# Fitting a minibinder to a Flavobacteriaceae lipocalin

Let us begin with the surface that the binder covered. It belonged to a lipocalin family protein from Flavobacteriaceae, and it consisted mostly of beta strands and their connecting loops, with aromatic and aliphatic side chains lying among polar and charged ones.

Here is the target: MNSYKLLVIILLLSLTVSCNSDDDAPQPQDPLIGEWTLSQRFQNDVEINLGDCFINDAVTFIADGMLESIFHRVTLEDECIFSHDATGTWENLGNNKYFMTEGEEGIYNCEINDAGNVFTLEFTWDFLGETIEQKDILVKKQ

And here is the starting minibinder, 94 residues long: PLRHLLNQMGIHSAEYGPDQPDEAQEVISKYESEDYDDEYEEDFDDEDYGGPYTVRRLEFENFVLQIIYFENGSVIIAKIPKSHPIAQKFLKRK

Backbone model:
Amino acid sequence: MNSYKLLVIILLLSLTVSCNSDDDAPQPQDPLIGEWTLSQRFQNDVEINLGDCFINDAVTFIADGMLESIFHRVTLEDECIFSHDATGTWENLGNNKYFMTEGEEGIYNCEINDAGNVFTLEFTWDFLGETIEQKDILVKKQ
Amino acid sequence: PLRHLLNQMGIHSAEYGPDQPDEAQEVISKYESEDYDDEYEEDFDDEDYGGPYTVRRLEFENFVLQIIYFENGSVIIAKIPKSHPIAQKFLKRK
């Protein structure tokens, strides 16, 4: 092993450590960060009536990789009530793909419009043996 | 997780734990006393929903009442409009 080759490797490693100054530079904030409320839902290309209740459902994506969500339900007597809160994690995988652990853990296709105020989520899931193709449209809370 | 899916469907529902059998039956009995057109049951064994369960459906004029009985004694009751996409799948299969 040539000593100058080892010296160059150590120097290059030192330069990469010094180049950690890129970690100090502001990185563009992920456009998903923020609070979003449910605006529209489509299942198998049919718009679902969200009423006055489900439009209160929200999800917040936090810069530290945590997410928080709040969900509602409607009783058999048509009363809107709080259902539950949930927490999870999220990670940007690139190419409009995100890994999320709240709800069904997995990779989601997430598209955010150019203005950064509309978030479209598309996925499929099974309900008692029936396949549902779902599209949710969420709007950013002020 | 099935309650979350019902909320996701936009379906009106009630859930009763294994400690609430009388409350669940009271609600079910109110619908059973009404004039419904048809009734059927299906048994499932699906680990995704926590093991064995039975789906019972009462077909009314404008909706289907879906009752899910879990092995642990919990019960989920859903009122599914016939206009809902999932109800049309159920009605075609029966």

All structures and binding effects were computed, and none was measured.

At the outset, the binder's first helix lay against target Trp125 and Phe127, its first strand ran beside target Arg73 and Val74, and its third helix reached target Glu130. Each variant was made from the best design so far, which I will call the template, and substitutions always refer to the binder.

## 1. I77H

We start in the binder's fifth strand, where I77H replaced an isoleucine resting on target Leu76. With this substitution, the prediction went, binding would probably be compromised, so the starting design remained the template.

Histidine still reached target Leu76, but a polar ring was presumably a poorer partner for leucine. Farther away, binder Gln8 lost its hydrogen bond to target Gln134.

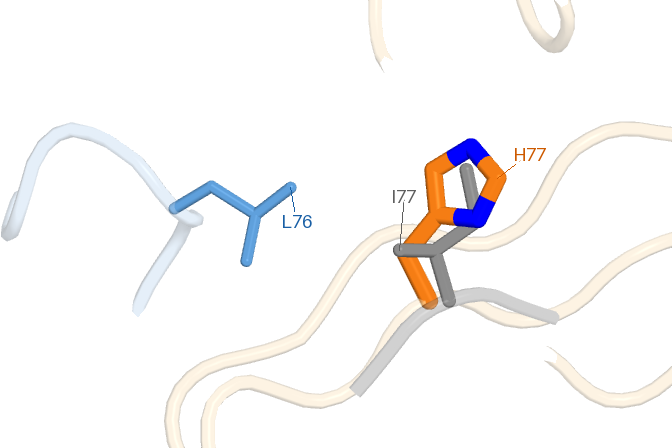
I77H beside target Leu76, with the old side chain in gray, the new one in orange and the target in blue. These views use one predicted model apiece and draw its polar contacts as dashes; the discussion ignores those that don't recur across predictions.

## 2. G10V and S13Q

G10V changed a loop glycine that only grazed target Ile48 and Phe54, while S13Q changed a first-strand serine that made backbone hydrogen bonds with target Arg73 and Val74. Predicted binding improved over the template, and both substitutions were carried forward.

Val10 now nestled against target Ile48 and Phe54, and Gln13 kept the backbone bonds while leaning on target Arg73. Covering a hydrophobic patch is an appealing explanation, although either substitution could have contributed.

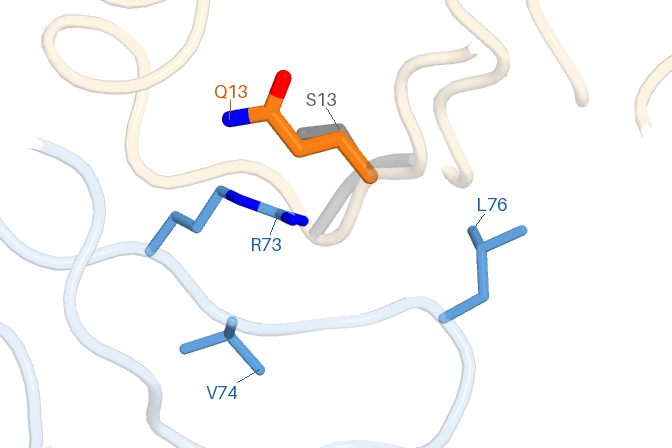
S13Q with target Arg73, Val74 and Leu76.

## 3. P85I

In the third helix, P85I replaced a proline that sat on target Val46 and Ile48. The computed verdict was that this destabilized binding, and the proline stayed.

Isoleucine met target Asn44 instead, and binder Tyr49 let go of target Leu128 and Gly129. Trading hydrophobic partners for a polar one probably accounted for the cost.

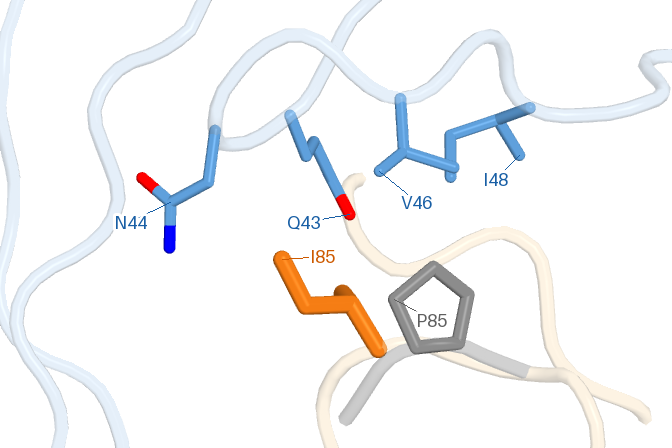
P85I among target Gln43, Asn44, Val46 and Ile48.

## 4. R3K and I86V

R3K altered a first-helix arginine lying against target His84, and I86V shortened a third-helix isoleucine touching target Phe127 and Glu130. For this pair, the predicted verdict was unfavorable, and neither was kept.

Lys3 only skimmed target Ser83 and His84, while Val86 held target Phe127 but lost Glu130. Both replacements were conservative, yet the smaller side chains may have left the packing too thin.

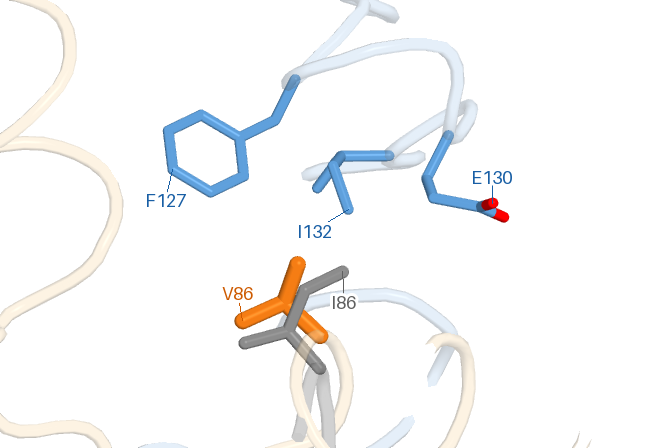
I86V with target Phe127, Glu130 and Ile132.

## 5. H12I

H12I removed a loop histidine that touched target Val74 and hydrogen-bonded to target Asp78. The computed binding call was a loss, leaving the template unchanged.

Isoleucine found target Val74 and Leu76, but the bond to Asp78 disappeared, as did the backbone bond from binder Gln13 to target Arg73. Perhaps a beta-branched residue here disturbed the adjoining strand.

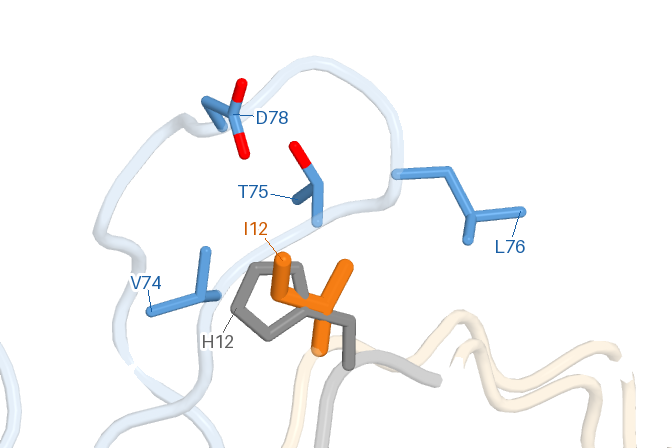
H12I near target Val74, Thr75, Leu76 and Asp78.

## 6. M9Y and A14W

M9Y replaced a first-helix methionine lying on target Gln43, Trp125 and Phe127, and A14W replaced a first-strand alanine against target Leu76. If both were made, binding was expected to be severely compromised, so they were dropped.

The variant could not be placed reliably on the target, leaving no new contacts to read. I suspect crowding by one or both rings.

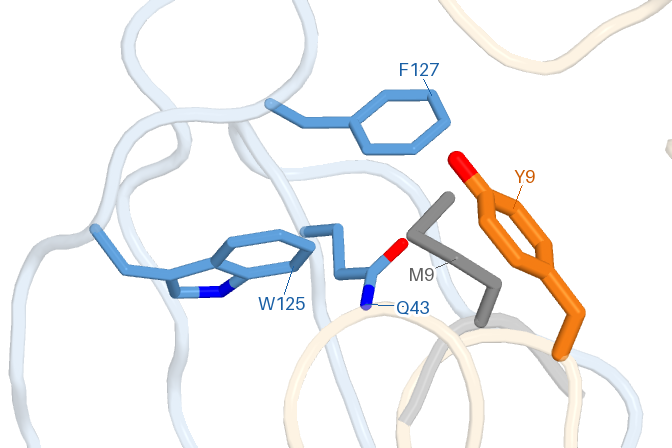
M9Y with target Gln43, Trp125 and Phe127.

## 7. H12E and Q13Y

H12E changed the histidine contacting target Val74 and Asp78, and Q13Y changed the glutamine leaning on target Arg73. Modelled binding improved, and this variant became the template.

Tyr13 preserved the backbone bonds and lay against target Arg73, a common pairing for an aromatic ring. Glu12 still touched target Val74 but brought a negative charge close to target Asp78. The tyrosine may have outweighed that repulsion, though the two effects were not separated.

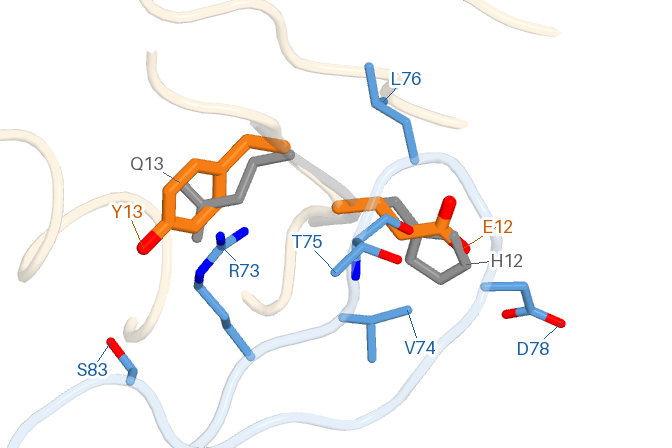
Q13Y and H12E with target Arg73, Val74, Leu76 and Asp78.

## 8. R57K

In the third strand, R57K replaced an arginine that merely brushed target Leu128. The substitution was predicted to be strongly destabilizing for binding, and arginine was retained.

Lysine made no lasting target contact. Meanwhile, binder Leu6, Gln8 and Met9 lost contact with target Phe127, Phe123 and Gln43, respectively. The local contacts did not explain so large an effect; arginine may have supported the binder's own fold.

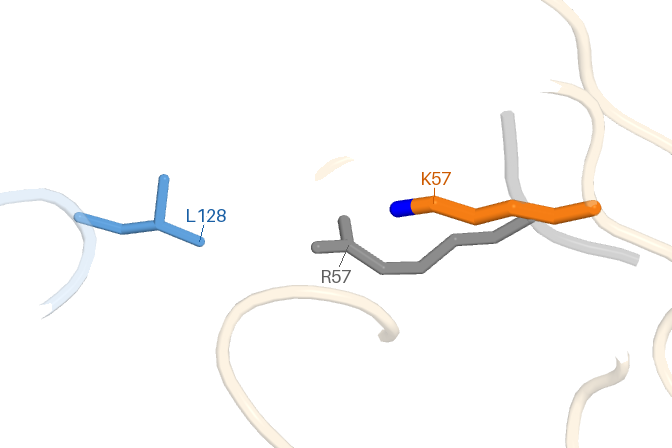
R57K near target Leu128.

## 9. R3I and Q8I

Both R3I and Q8I fell in the first helix. Arg3 now scarcely reached target Ser83, whereas Gln8 lay on target Phe123 and Trp125 and made backbone hydrogen bonds to target Arg41 and Gln43. Taken together, they drew a highly unfavorable prediction and were discarded.

Ile3 had no stable partner, and Ile8 kept the backbone bonds and target Trp125 but lost Phe123. Glutamine's longer, unbranched shape may have mattered, although it was not tested alone.

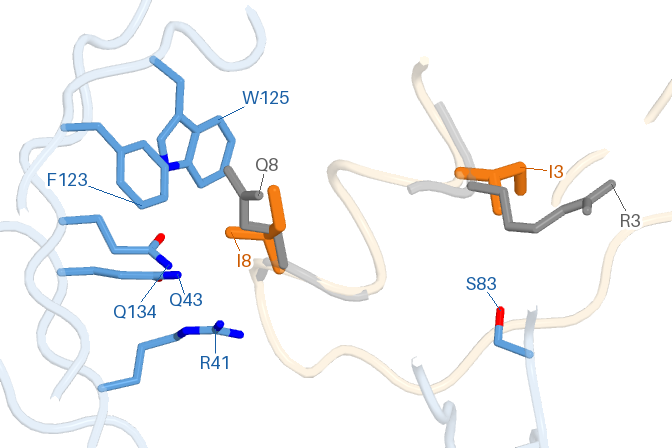
Q8I and R3I with target Arg41, Gln43, Ser83, Phe123 and Trp125.

## 10. V10G and E42N

V10G removed the valine covering target Ile48 and Phe54, while E42N changed a second-strand glutamate with no persistent target contact. The predicted call was a large loss, and the template stood.

Gly10 hardly reached target Phe54, and Asn42 stayed out of the interface. Uncovering the hydrophobic patch and loosening the loop seemed the likelier cause, consistent with variant 2, but an effect of E42N could not be excluded.

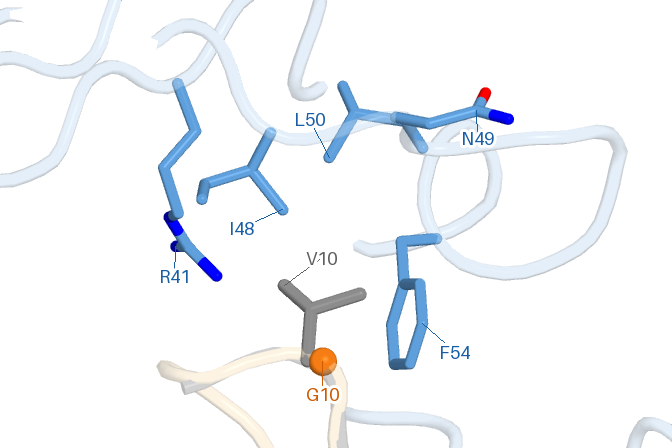
V10G with target Arg41, Ile48, Leu50 and Phe54.

## 11. M9L

Back in the first helix, M9L replaced the methionine then touching target Gln43, Trp125, Phe127 and Ile132. With leucine there, the calculation suggested, binding would probably be improved, and it entered the template.

Leu9 touched only target Trp125 and Phe127, but binder His84 gained a hydrogen bond to target Gln43 and contact with target Ile48. A compact, helix-favoring side chain may have let the surrounding surfaces settle together.

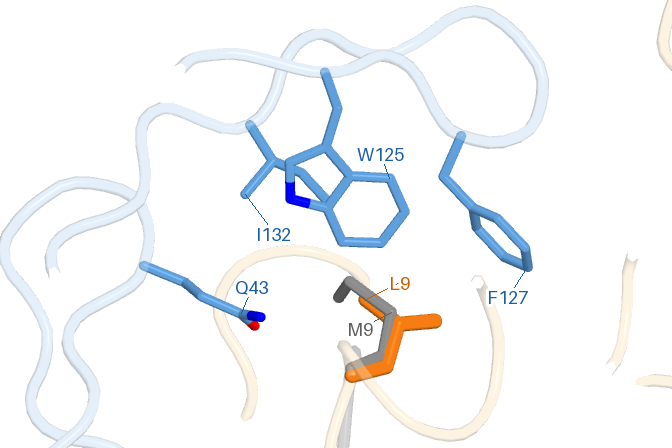
M9L among target Gln43, Trp125, Phe127 and Ile132.

## 12. L9P

L9P exchanged that same leucine, seated on target Trp125 and Phe127, for proline. Computed binding deteriorated sharply against the template, so leucine stayed.

Proline still met both rings, but binder Leu5 and Leu6 came away from target Phe127, and binder His84 lost its bond to target Gln43. Lacking a backbone amide hydrogen, proline probably distorted the helix.

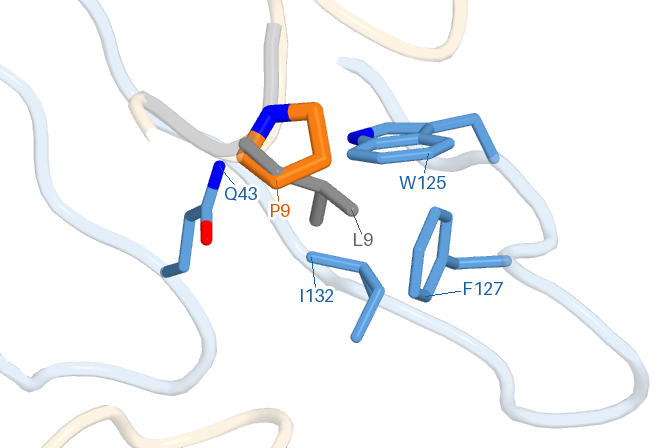
L9P among target Gln43, Trp125, Phe127 and Ile132.

## 13. K89M

K89M took the charge off a third-helix position lying against target Glu130. The modelled verdict was neutral for binding, and the template kept its lysine.

Methionine made the same contact, and binder Ile86 picked up target Phe127. The aliphatic chain apparently mattered more here than the positive charge.

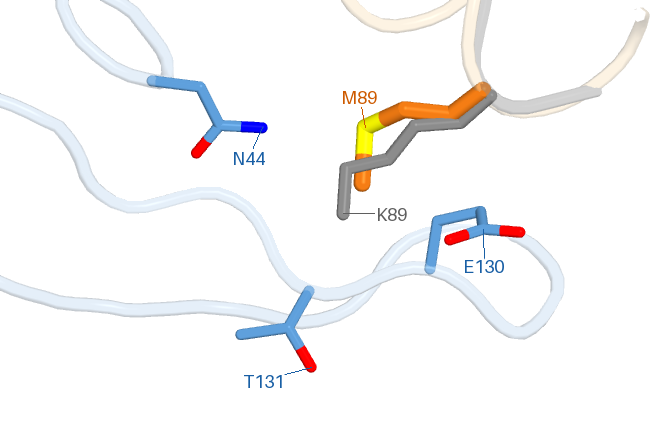
K89M with target Asn44, Glu130 and Thr131.

## 14. Y13Q and I77Y

Y13Q returned the tyrosine on target Arg73 to glutamine, and I77Y enlarged the isoleucine on target Leu76. For this combination, the computed verdict was very unfavorable, and neither was adopted.

No trustworthy arrangement of the complex emerged. Earlier templates had accommodated Gln13, and another ring at position 77 had fared poorly, so suspicion fell mainly on Tyr77, without proof.

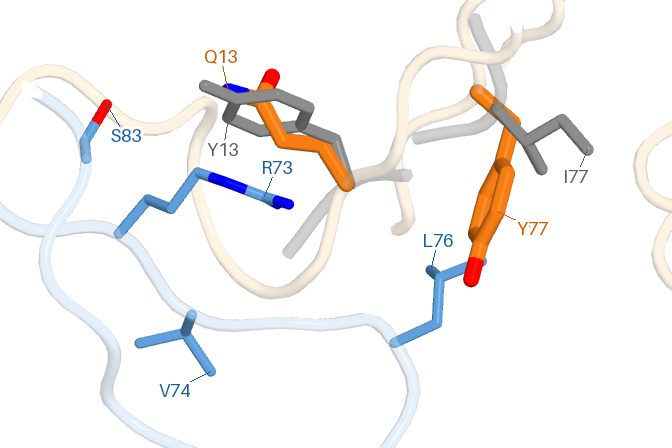
Y13Q and I77Y laid onto the earlier design's pose, with target Arg73, Val74, Leu76 and Ser83.

## 15. L5W and K79W

L5W replaced a first-helix leucine against target Glu104, Trp125 and Phe127, and K79W replaced a fifth-strand lysine at the fringe of target Leu76. The binding call was a predicted loss, and both were set aside.

Each tryptophan kept its predecessor's partners, so the added bulk apparently bought little. Binder Asn7 and Gln8 actually gained hydrogen bonds, though Gln8 left target Phe123; the contacts gave no clear explanation.

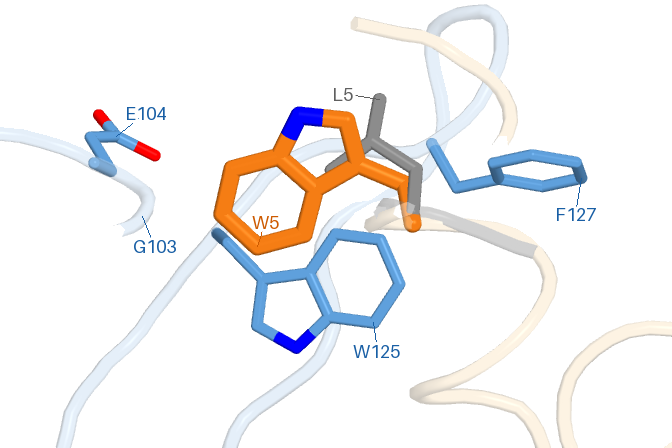
L5W with target Gly103, Glu104, Trp125 and Phe127.

## 16. Q8N and V10D

Q8N shortened the glutamine on target Phe123 and Trp125, and V10D put a charge where valine covered target Ile48, Leu50 and Phe54. With both in place, binding was expected to suffer greatly, so the template was retained.

Asn8 lost target Phe123 and the backbone bond to target Arg41. Asp10 formed a salt bridge with that arginine but still sat on the hydrophobic patch. Stripping water from a carboxylate may have cost more than the bridge repaid, though either substitution could have been responsible.

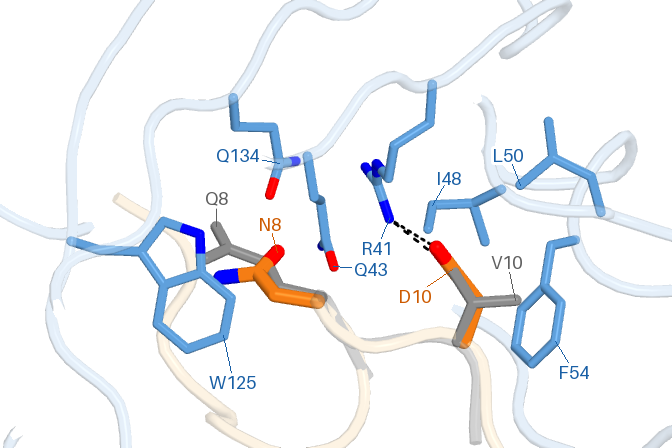
V10D and Q8N with target Arg41, Gln43, Ile48, Leu50, Phe54 and Trp125.

## 17. I11V and F44W

I11V trimmed a loop isoleucine in glancing contact with target Val74, and F44W enlarged a second-strand phenylalanine on target Leu128. Predicted binding improved over the template, and both were kept.

Val11 remained peripheral, while Trp44 spread across target Leu128 and Gly129. Broader coverage of that loop was a plausible reason, although the valine may also have helped.

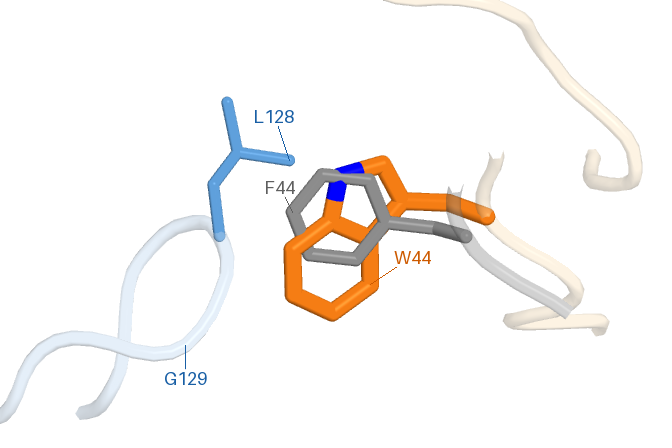
F44W with target Leu128 and Gly129.

## What this target wanted

Variant 17 was the best design overall, carrying M9L, G10V, I11V, H12E, S13Y and F44W. Its predicted binding was far better than that of the starting design, and its interface was modelled with confidence.

Here is its sequence: PLRHLLNQLVVEYAEYGPDQPDEAQEVISKYESEDYDDEYEEDWDDEDYGGPYTVRRLEFENFVLQIIYFENGSVIIAKIPKSHPIAQKFLKRK

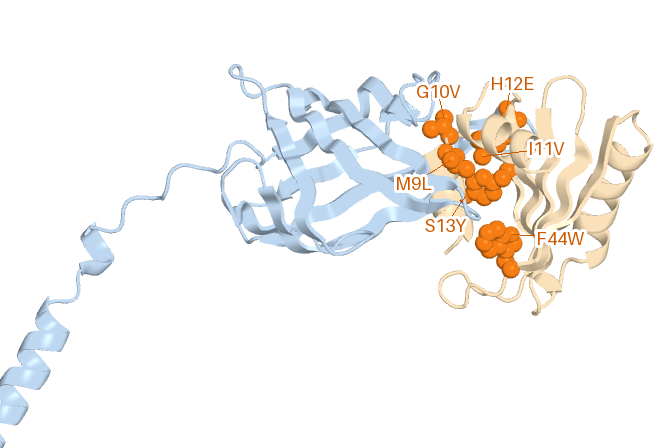
The final complex, with the target in pale blue, the binder in pale orange and side chains differing from the start as orange spheres.

So what should you take home? The predictions favored an intact first helix, with leucines at binder positions 5, 6 and 9 against the target's Trp125 and Phe127 patch, and glutamine at 8 reaching target Phe123. They favored valine at 10 over target Ile48, Leu50 and Phe54, and tyrosine at 13, introduced with Glu12, lying on target Arg73 while its backbone paired with target Val74.

Around that core, the preferred binder kept Ala14 and Ile77 on target Leu76, Pro85 on target Val46 and Ile48, and Ile86 by target Glu130, and it placed Trp44 across target Leu128 and Gly129. Binder Arg57 was worth preserving despite its scant contact, whereas position 89 accepted lysine or methionine.

The predictions argued against proline at 9, isoleucine at 12 or 85, and histidine at 77. With less certainty, because the substitutions came in pairs, they also discouraged glycine or aspartate at 10, shorter side chains at 8, and bulky aromatics at 5, 9, 14 or 77.